The target is an antibiotic biosynthesis monooxygenase from Pseudomonadota.

Target sequence: MIEGLGFCVLYRARVHPDKESKYVAAWSRLTLRLRAERGALGSRLHRGGDGLWYAYAQWPSEEARAAAFRLPSVDPAAEAEVVDSIIEYFPEIHLDPVEDHLVPITSPLTM

Starting nanobody, numbered sequentially along its chain: QVQLQESGGGLVQAGGSLRLSCAASGTTYNIFLMGWYRQAPGKERELVAGIYRNGRTNYADSVKGRFTISRDNAKNTVYLQMNSLKPEDTAVYYCAVLRARGFSVLDDNYYWGQGTQVTVSS

The two are predicted to dock like this:
Amino acid sequence: MIEGLGFCVLYRARVHPDKESKYVAAWSRLTLRLRAERGALGSRLHRGGDGLWYAYAQWPSEEARAAAFRLPSVDPAAEAEVVDSIIEYFPEIHLDPVEDHLVPITSPLTM
Amino acid sequence: QVQLQESGGGLVQAGGSLRLSCAASGTTYNIFLMGWYRQAPGKERELVAGIYRNGRTNYADSVKGRFTISRDNAKNTVYLQMNSLKPEDTAVYYCAVLRARGFSVLDDNYYWGQGTQVTVSS
Repeated sequence: MIEGLGFCVLYRARVHPDKESKYVAAWSRLTLRLRAERGALGSRLHRGGDGLWYAYAQWPSEEARAAAFRLPSVDPAAEAEVVDSIIEYFPEIHLDPVEDHLVPITSPLTM
Repeated sequence: QVQLQESGGGLVQAGGSLRLSCAASGTTYNIFLMGWYRQAPGKERELVAGIYRNGRTNYADSVKGRFTISRDNAKNTVYLQMNSLKPEDTAVYYCAVLRARGFSVLDDNYYWGQGTQVTVSS
């Protein structure tokens, strides 16, 4: 287990083909507000080659995520659009990070 | 916190019909799946029918063609029309609701009614 990454989860869903752009926009709004207001540690959204959509997310702990989702939605309109865009939810997968050798996404740097 | 109020159970002769209703109240936004389960004495609870927010339905093989599930999203109410009832349909019928929270369906967003008895006599 790598300390500092907390609770890692992979969400899996089938998204309506006609709603993908709205899904991405609403997903982003909701995710950014969860990070800003409810203690989420960020997430990356992926279109899978198998036709499903995958979101990798991190939280300080499973209890921190549970507590966040017991509160009212940070963005009810964005959350409703995410739910309305999803045809089917698949079981989430809890991940225990063992090794991490990712190259960080490069940002413009001024030196 | 979702509360479920079931109605429509009772005693009916074989071949008869009943219509179950279940109204959800409380925190009812983003209800993704509503449905009915049943449990006969000495048996495990089993899915009878489910209906998704988008209207897609799923039925147990034993009730296909006899039972019809529907929902009214404005009222957060699910209905089960049960026709051609048989004695083996006798059970306690439970309303169930699954509320989605954005990216996932979390275990603590699964809600159950108290159940309504359906008894089908010969």

All structures and binding effects described here come from computation, not experiment.

Round 1 pairs R101→E with F103→L in the binder's CDR3 and is predicted to impair binding. R101 forms a salt bridge with target E79 and hydrogen bonds to the backbone of target F69 and L71, while F103 rests against target Y11, W27, L30, T31 and L34. The variant has no reliable pose. Charge repulsion and a smaller hydrophobic side chain could both contribute.

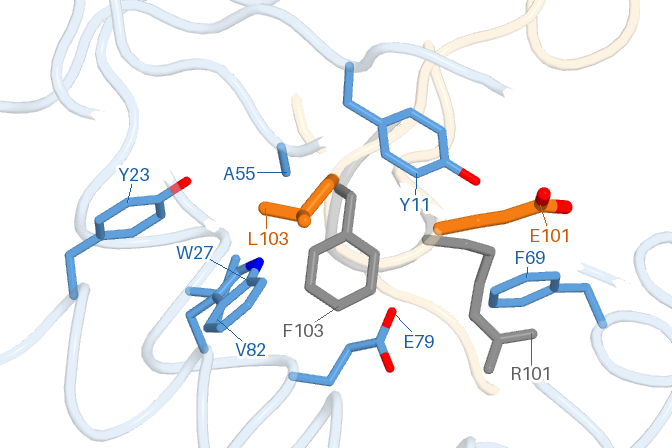
R101→E and F103→L near target Y11, W27, F69 and E79, with old side chains gray, new ones orange and target residues blue. These views use one predicted model apiece and draw its polar contacts as dashes; the description keeps to bonds found in a majority of the models.

In round 2, F32→L in CDR1 gives a poorer predicted binder. Leucine still touches target Y89, and binder Y29 and F103 gain contacts with target A80 and V82, so lost contacts do not explain the result. An aromatic ring may simply fit better here.

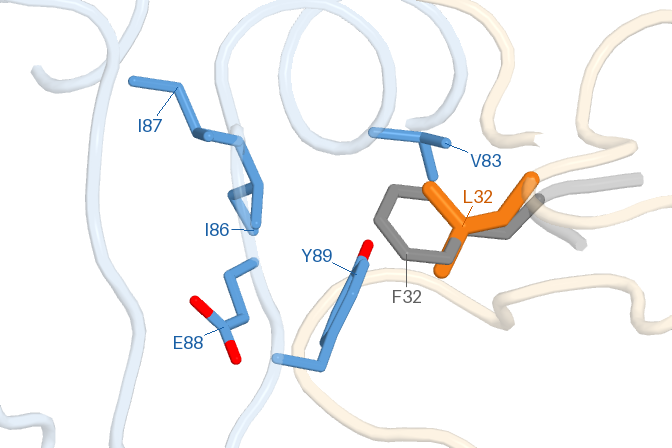
F32→L beside target V83, I86, I87 and Y89.

Round 3 tries R53→T in CDR2, which is predicted to be severely damaging. Arginine forms a salt bridge with target D84 that short, neutral threonine cannot replace. No dependable pose remains, suggesting that this charge pair helps locate the binder.

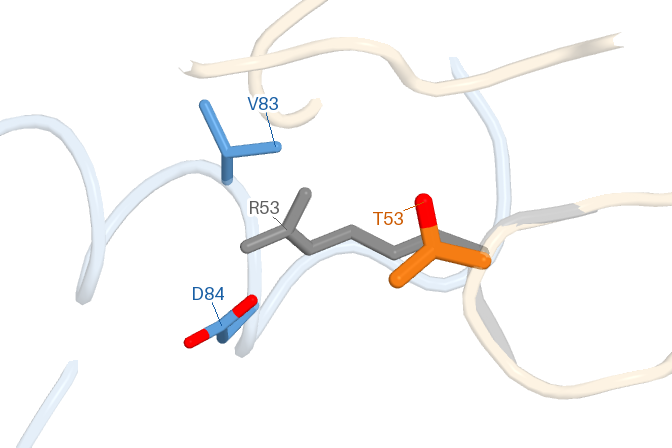
R53→T near target V83 and D84, with the variant laid onto the earlier pose.

N54→D, the CDR2 substitution of round 4, is predicted to improve binding. Asparagine only grazes target I87, whereas aspartate packs against target H16 and hydrogen-bonds to it. Binder R56 also gains contact with target I87. A carboxylate is a good acceptor for a histidine NH, which plausibly explains the gain. D54 enters the running best.

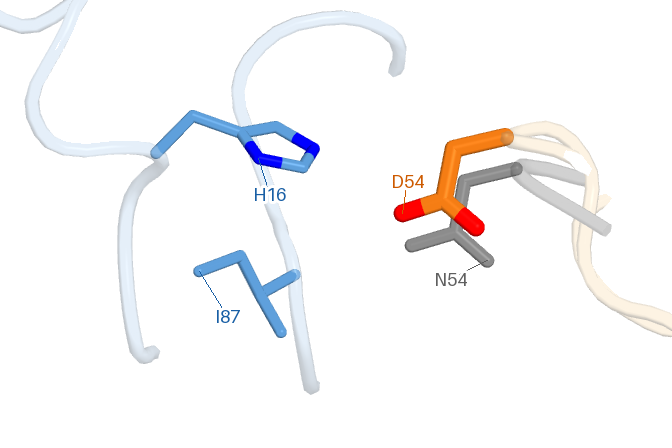
N54→D with target H16 and I87.

Round 5 combines R99→S and A100→P in CDR3 and is predicted to stabilize the complex. Position 99 makes no lasting target contact in either form. Proline keeps alanine's contact with target Y89 but not with V83. Binder F32 picks up target V83 and I87, Y29 reaches target E79, and F103 leaves target L30, T31 and L34. Proline may stiffen the loop usefully, but neither substitution is isolated. Both are carried forward.

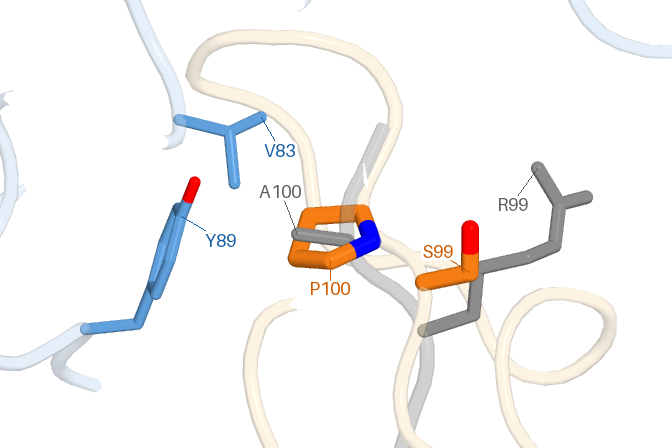
R99→S and A100→P near target V83 and Y89.

In round 6, T28→I in CDR1 and S104→G in CDR3 leave predicted binding about the same. Neither residue at 28 steadily touches the target. S104 hydrogen-bonds to target Y11 and packs against it and F69, while glycine only brushes target Y11 and Y89. Binder F103 trades target A13 and A55 for L30, T31 and L34. The pair is not kept.

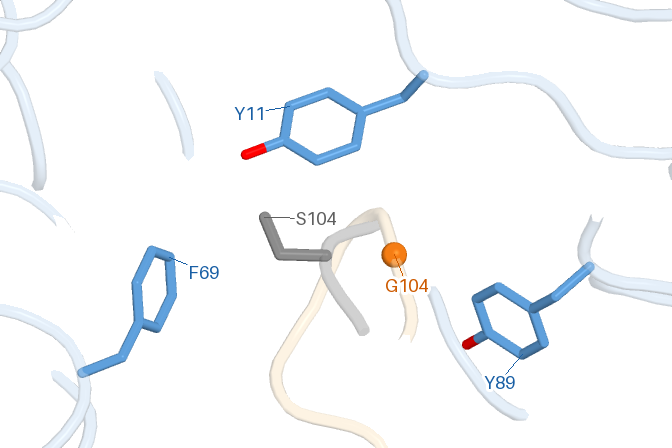
S104→G with target Y11, F69 and Y89.

With R101→G and S104→G, the round 7 variant is predicted to bind far more weakly. It lacks both the arginine that links target F69, L71 and E79 and the hydroxyl that engages target Y11, and no pose can be trusted. Since S104→G left the complex intact in round 6, losing R101 is the likelier cause, perhaps compounded by a more flexible loop.

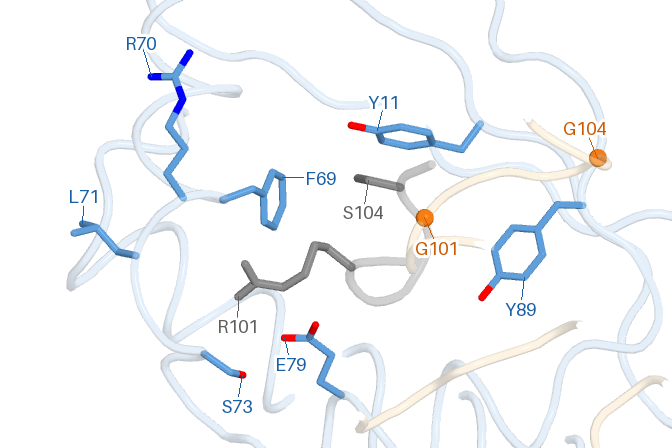
R101→G and S104→G near target Y11, F69, L71 and E79, with the variant laid onto the earlier pose.

Round 8 makes S104→G alone, and it is predicted to impair binding. The hydrogen bond to target Y11 and the packing against F69 disappear, binder F103 shifts as in round 6, and N30 loses target V83. Serine seems to help seat the loop. T28→I may have offset this cost earlier, though the contacts do not show how.

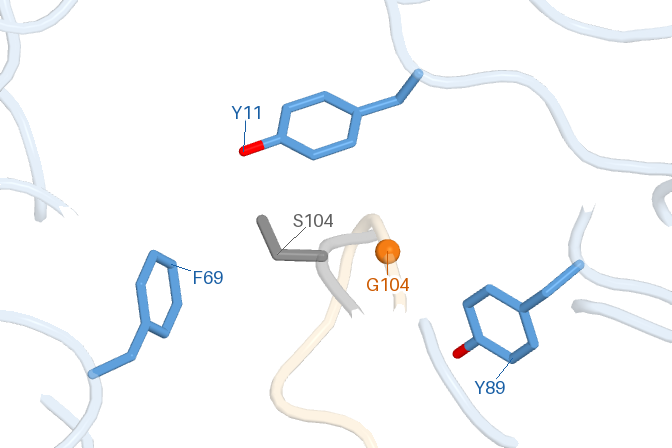
S104→G beside target Y11, F69 and Y89.

Round 9 joins N30→G in CDR1 to S104→G, and the pair is predicted to be tolerated. Binder N30 packs against target V83, which glycine scarcely reaches, and the changes around 103 and 104 recur. The contacts do not explain why this fares better than S104→G alone. The running best is unchanged.

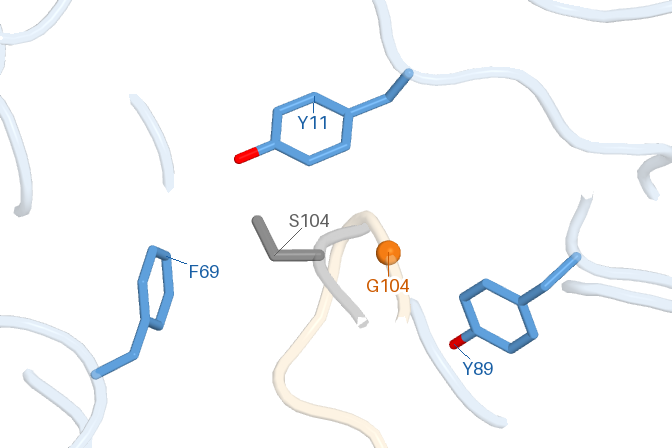
S104→G near target Y11, F69 and Y89.

Y52→I in CDR2, tried in round 10, is predicted to destabilize the complex. Both side chains make only glancing contact with target I87. Binder R101 gains target S73, but F32 loses target I86, so the tyrosine may act indirectly by supporting its neighbors.

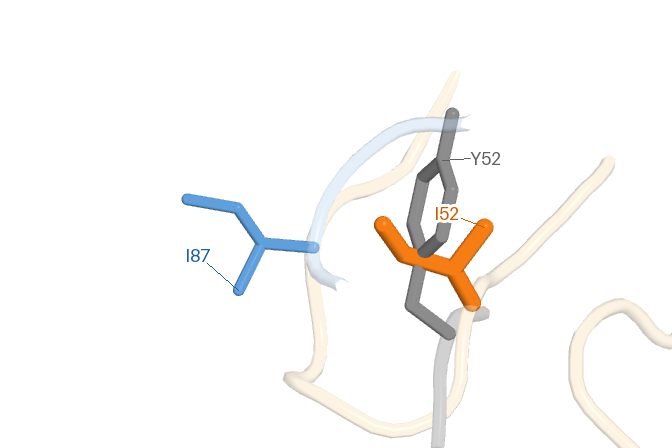
Y52→I beside target I87.

Round 11 introduces R101→Y and yields a much poorer predicted binder. Tyrosine offers bulk, but it cannot form the salt bridge to target E79 or readily copy arginine's hydrogen bonds to the target's F69 and L71 backbone. As with glutamate and glycine here, no convincing pose emerges, so arginine's charge and hydrogen-bond donors probably both matter.

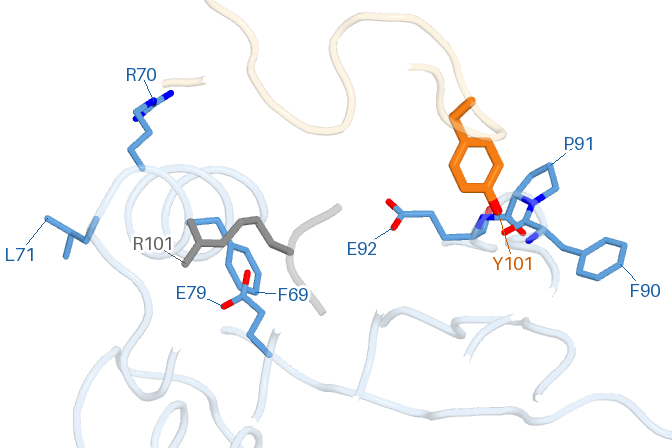
R101→Y near target F69, L71 and E79, with the variant laid onto the earlier pose.

In round 12, G102→L and D108→K in CDR3 are predicted to be highly damaging. Leucine retains glycine's backbone hydrogen bond to target Y89 and adds packing against target L30, E79 and V82. Lysine loses aspartate's marginal contact with target R70. The pose shifts, and binder F32 gives up target V83 and I86. Crowding at 102 is a plausible cause, but the charge reversal at 108 cannot be excluded.

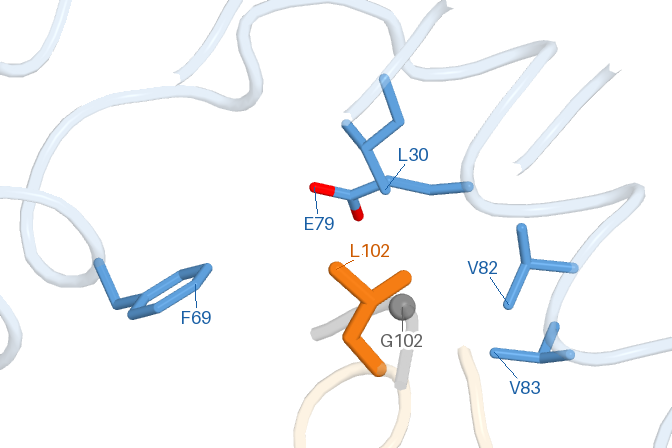
G102→L among target L30, F69, E79, V82 and V83.

Round 13 tests Y29→F in CDR1 and is predicted to be neutral. Tyrosine lies against target S73, P76 and E79, whereas phenylalanine makes no persistent contact. Those contacts apparently contribute little, and Y29 stays.

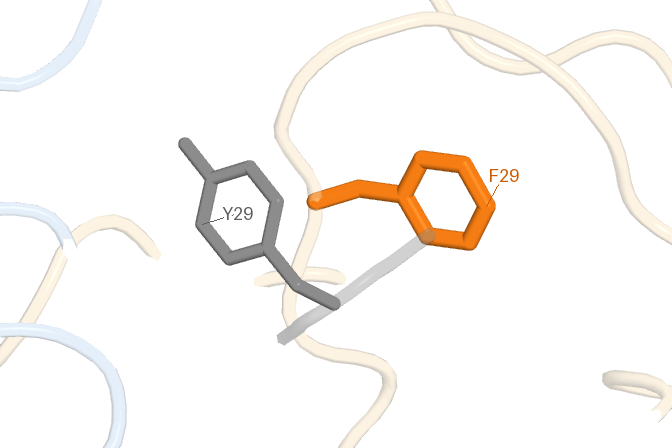
Y29→F with the old binder laid onto the new pose and no target residue close enough to draw.

Round 14 couples F32→Y with S104→G, and the variant is predicted to bind more weakly. F32 covers target V83, I86, I87 and Y89. Tyrosine instead contacts target E88 and Y89 and hydrogen-bonds to the latter's backbone, giving up the aliphatic patch. Glycine again loses the bond to target Y11. Because S104→G is unfavorable alone, the tyrosine's own effect is uncertain.

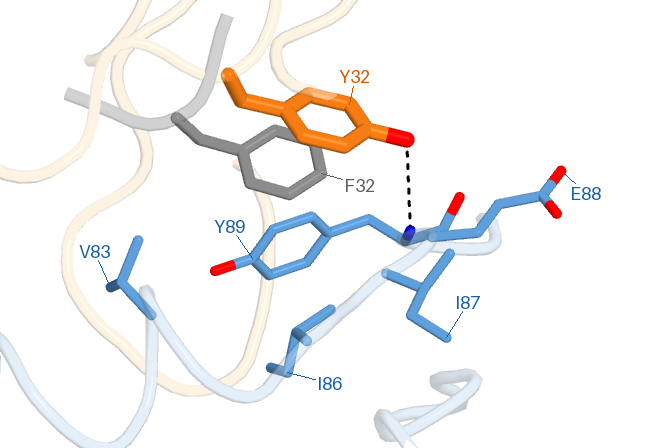
F32→Y with target V83, I86, I87, E88 and Y89.

F103→D, in round 15, is predicted to impair binding severely. The ring occupies a largely hydrophobic pocket lined by target Y11, A13, W27, W53, A55 and I86. Aspartate would leave much of it empty and bury a charge, which probably explains why no reliable pose is found.

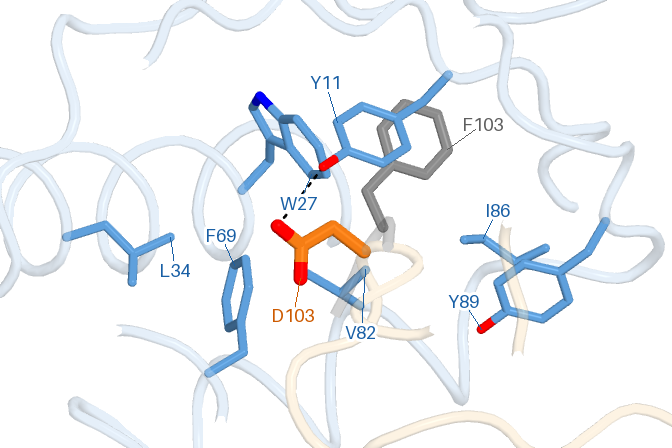
F103→D near target Y11, W27, I86 and Y89.

Round 16 makes T57→I in CDR2, which is predicted to be advantageous. Neither side chain holds a contact with the target. Elsewhere, binder N30 takes over from Y29 against target E79, and R53 gains packing against target V83. The benefit is presumably indirect, and the contacts leave its cause open. I57 joins the running best.

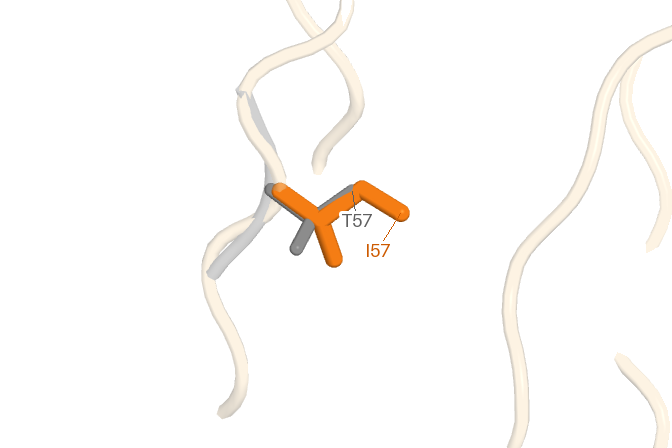
T57→I, with no target residue close enough to draw.

Round 17 combines F103→L and D108→M and is predicted to destabilize the complex greatly. The binder adopts a different pose, with leucine outside the pocket, lying against target R70 and L71 and making a backbone hydrogen bond to F69. Methionine swaps aspartate's faint contact with target R70 for one with E92. Leucine may fill the pocket too poorly to anchor the loop, although neither substitution is tested alone.

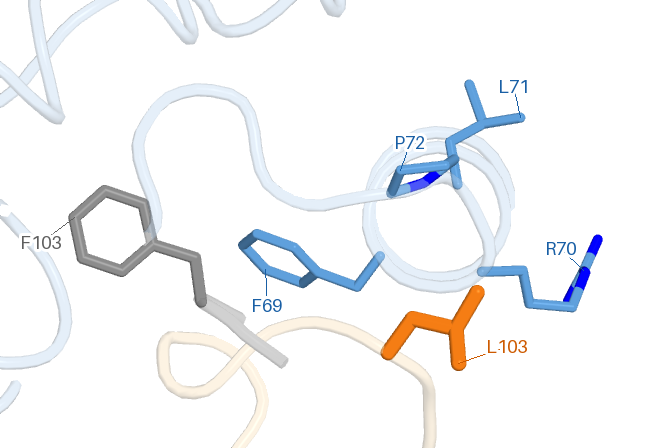
F103→L near target F69, R70, L71 and P72, with the old binder laid onto the new pose.

The best design overall comes from round 16 and carries N54→D, T57→I, R99→S and A100→P. It is predicted to bind far more tightly than the starting nanobody, with a confidently modelled interface.

Final sequence: QVQLQESGGGLVQAGGSLRLSCAASGTTYNIFLMGWYRQAPGKERELVAGIYRDGRINYADSVKGRFTISRDNAKNTVYLQMNSLKPEDTAVYYCAVLSPRGFSVLDDNYYWGQGTQVTVSS

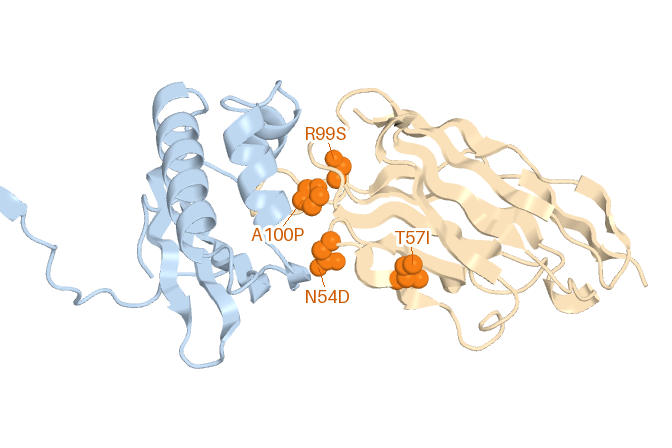
The final complex, with the target pale blue, the binder pale orange and the side chains that differ from the start as orange spheres.

The predictions favor a binder that fills the target's pocket around Y11, W27, W53 and I86 with phenylalanine at 103 and holds arginine at 101 against target E79 and the F69 and L71 backbone. Around these anchors, they favor keeping glycine at 102 for a close backbone approach to target Y89, serine at 104 to bond with target Y11, and the S99 and P100 pair. Outside CDR3, they favor phenylalanine at 32 on the target's hydrophobic V83, I86, I87 and Y89 patch, arginine at 53 opposite target D84, and aspartate at 54 beside target H16. Y52 and I57 are preferred despite little or no direct contact, while binder positions 28 to 30 appear more forgiving.

The changes to avoid are replacing either salt-bridging arginine, putting a charge in the pocket, and shrinking the aromatic residues at 32 or 52. Leucine at 102 or 103 is also suspect, though each appears only alongside another substitution. New contacts alone do not ensure better predicted binding, especially when the pose moves to accommodate them.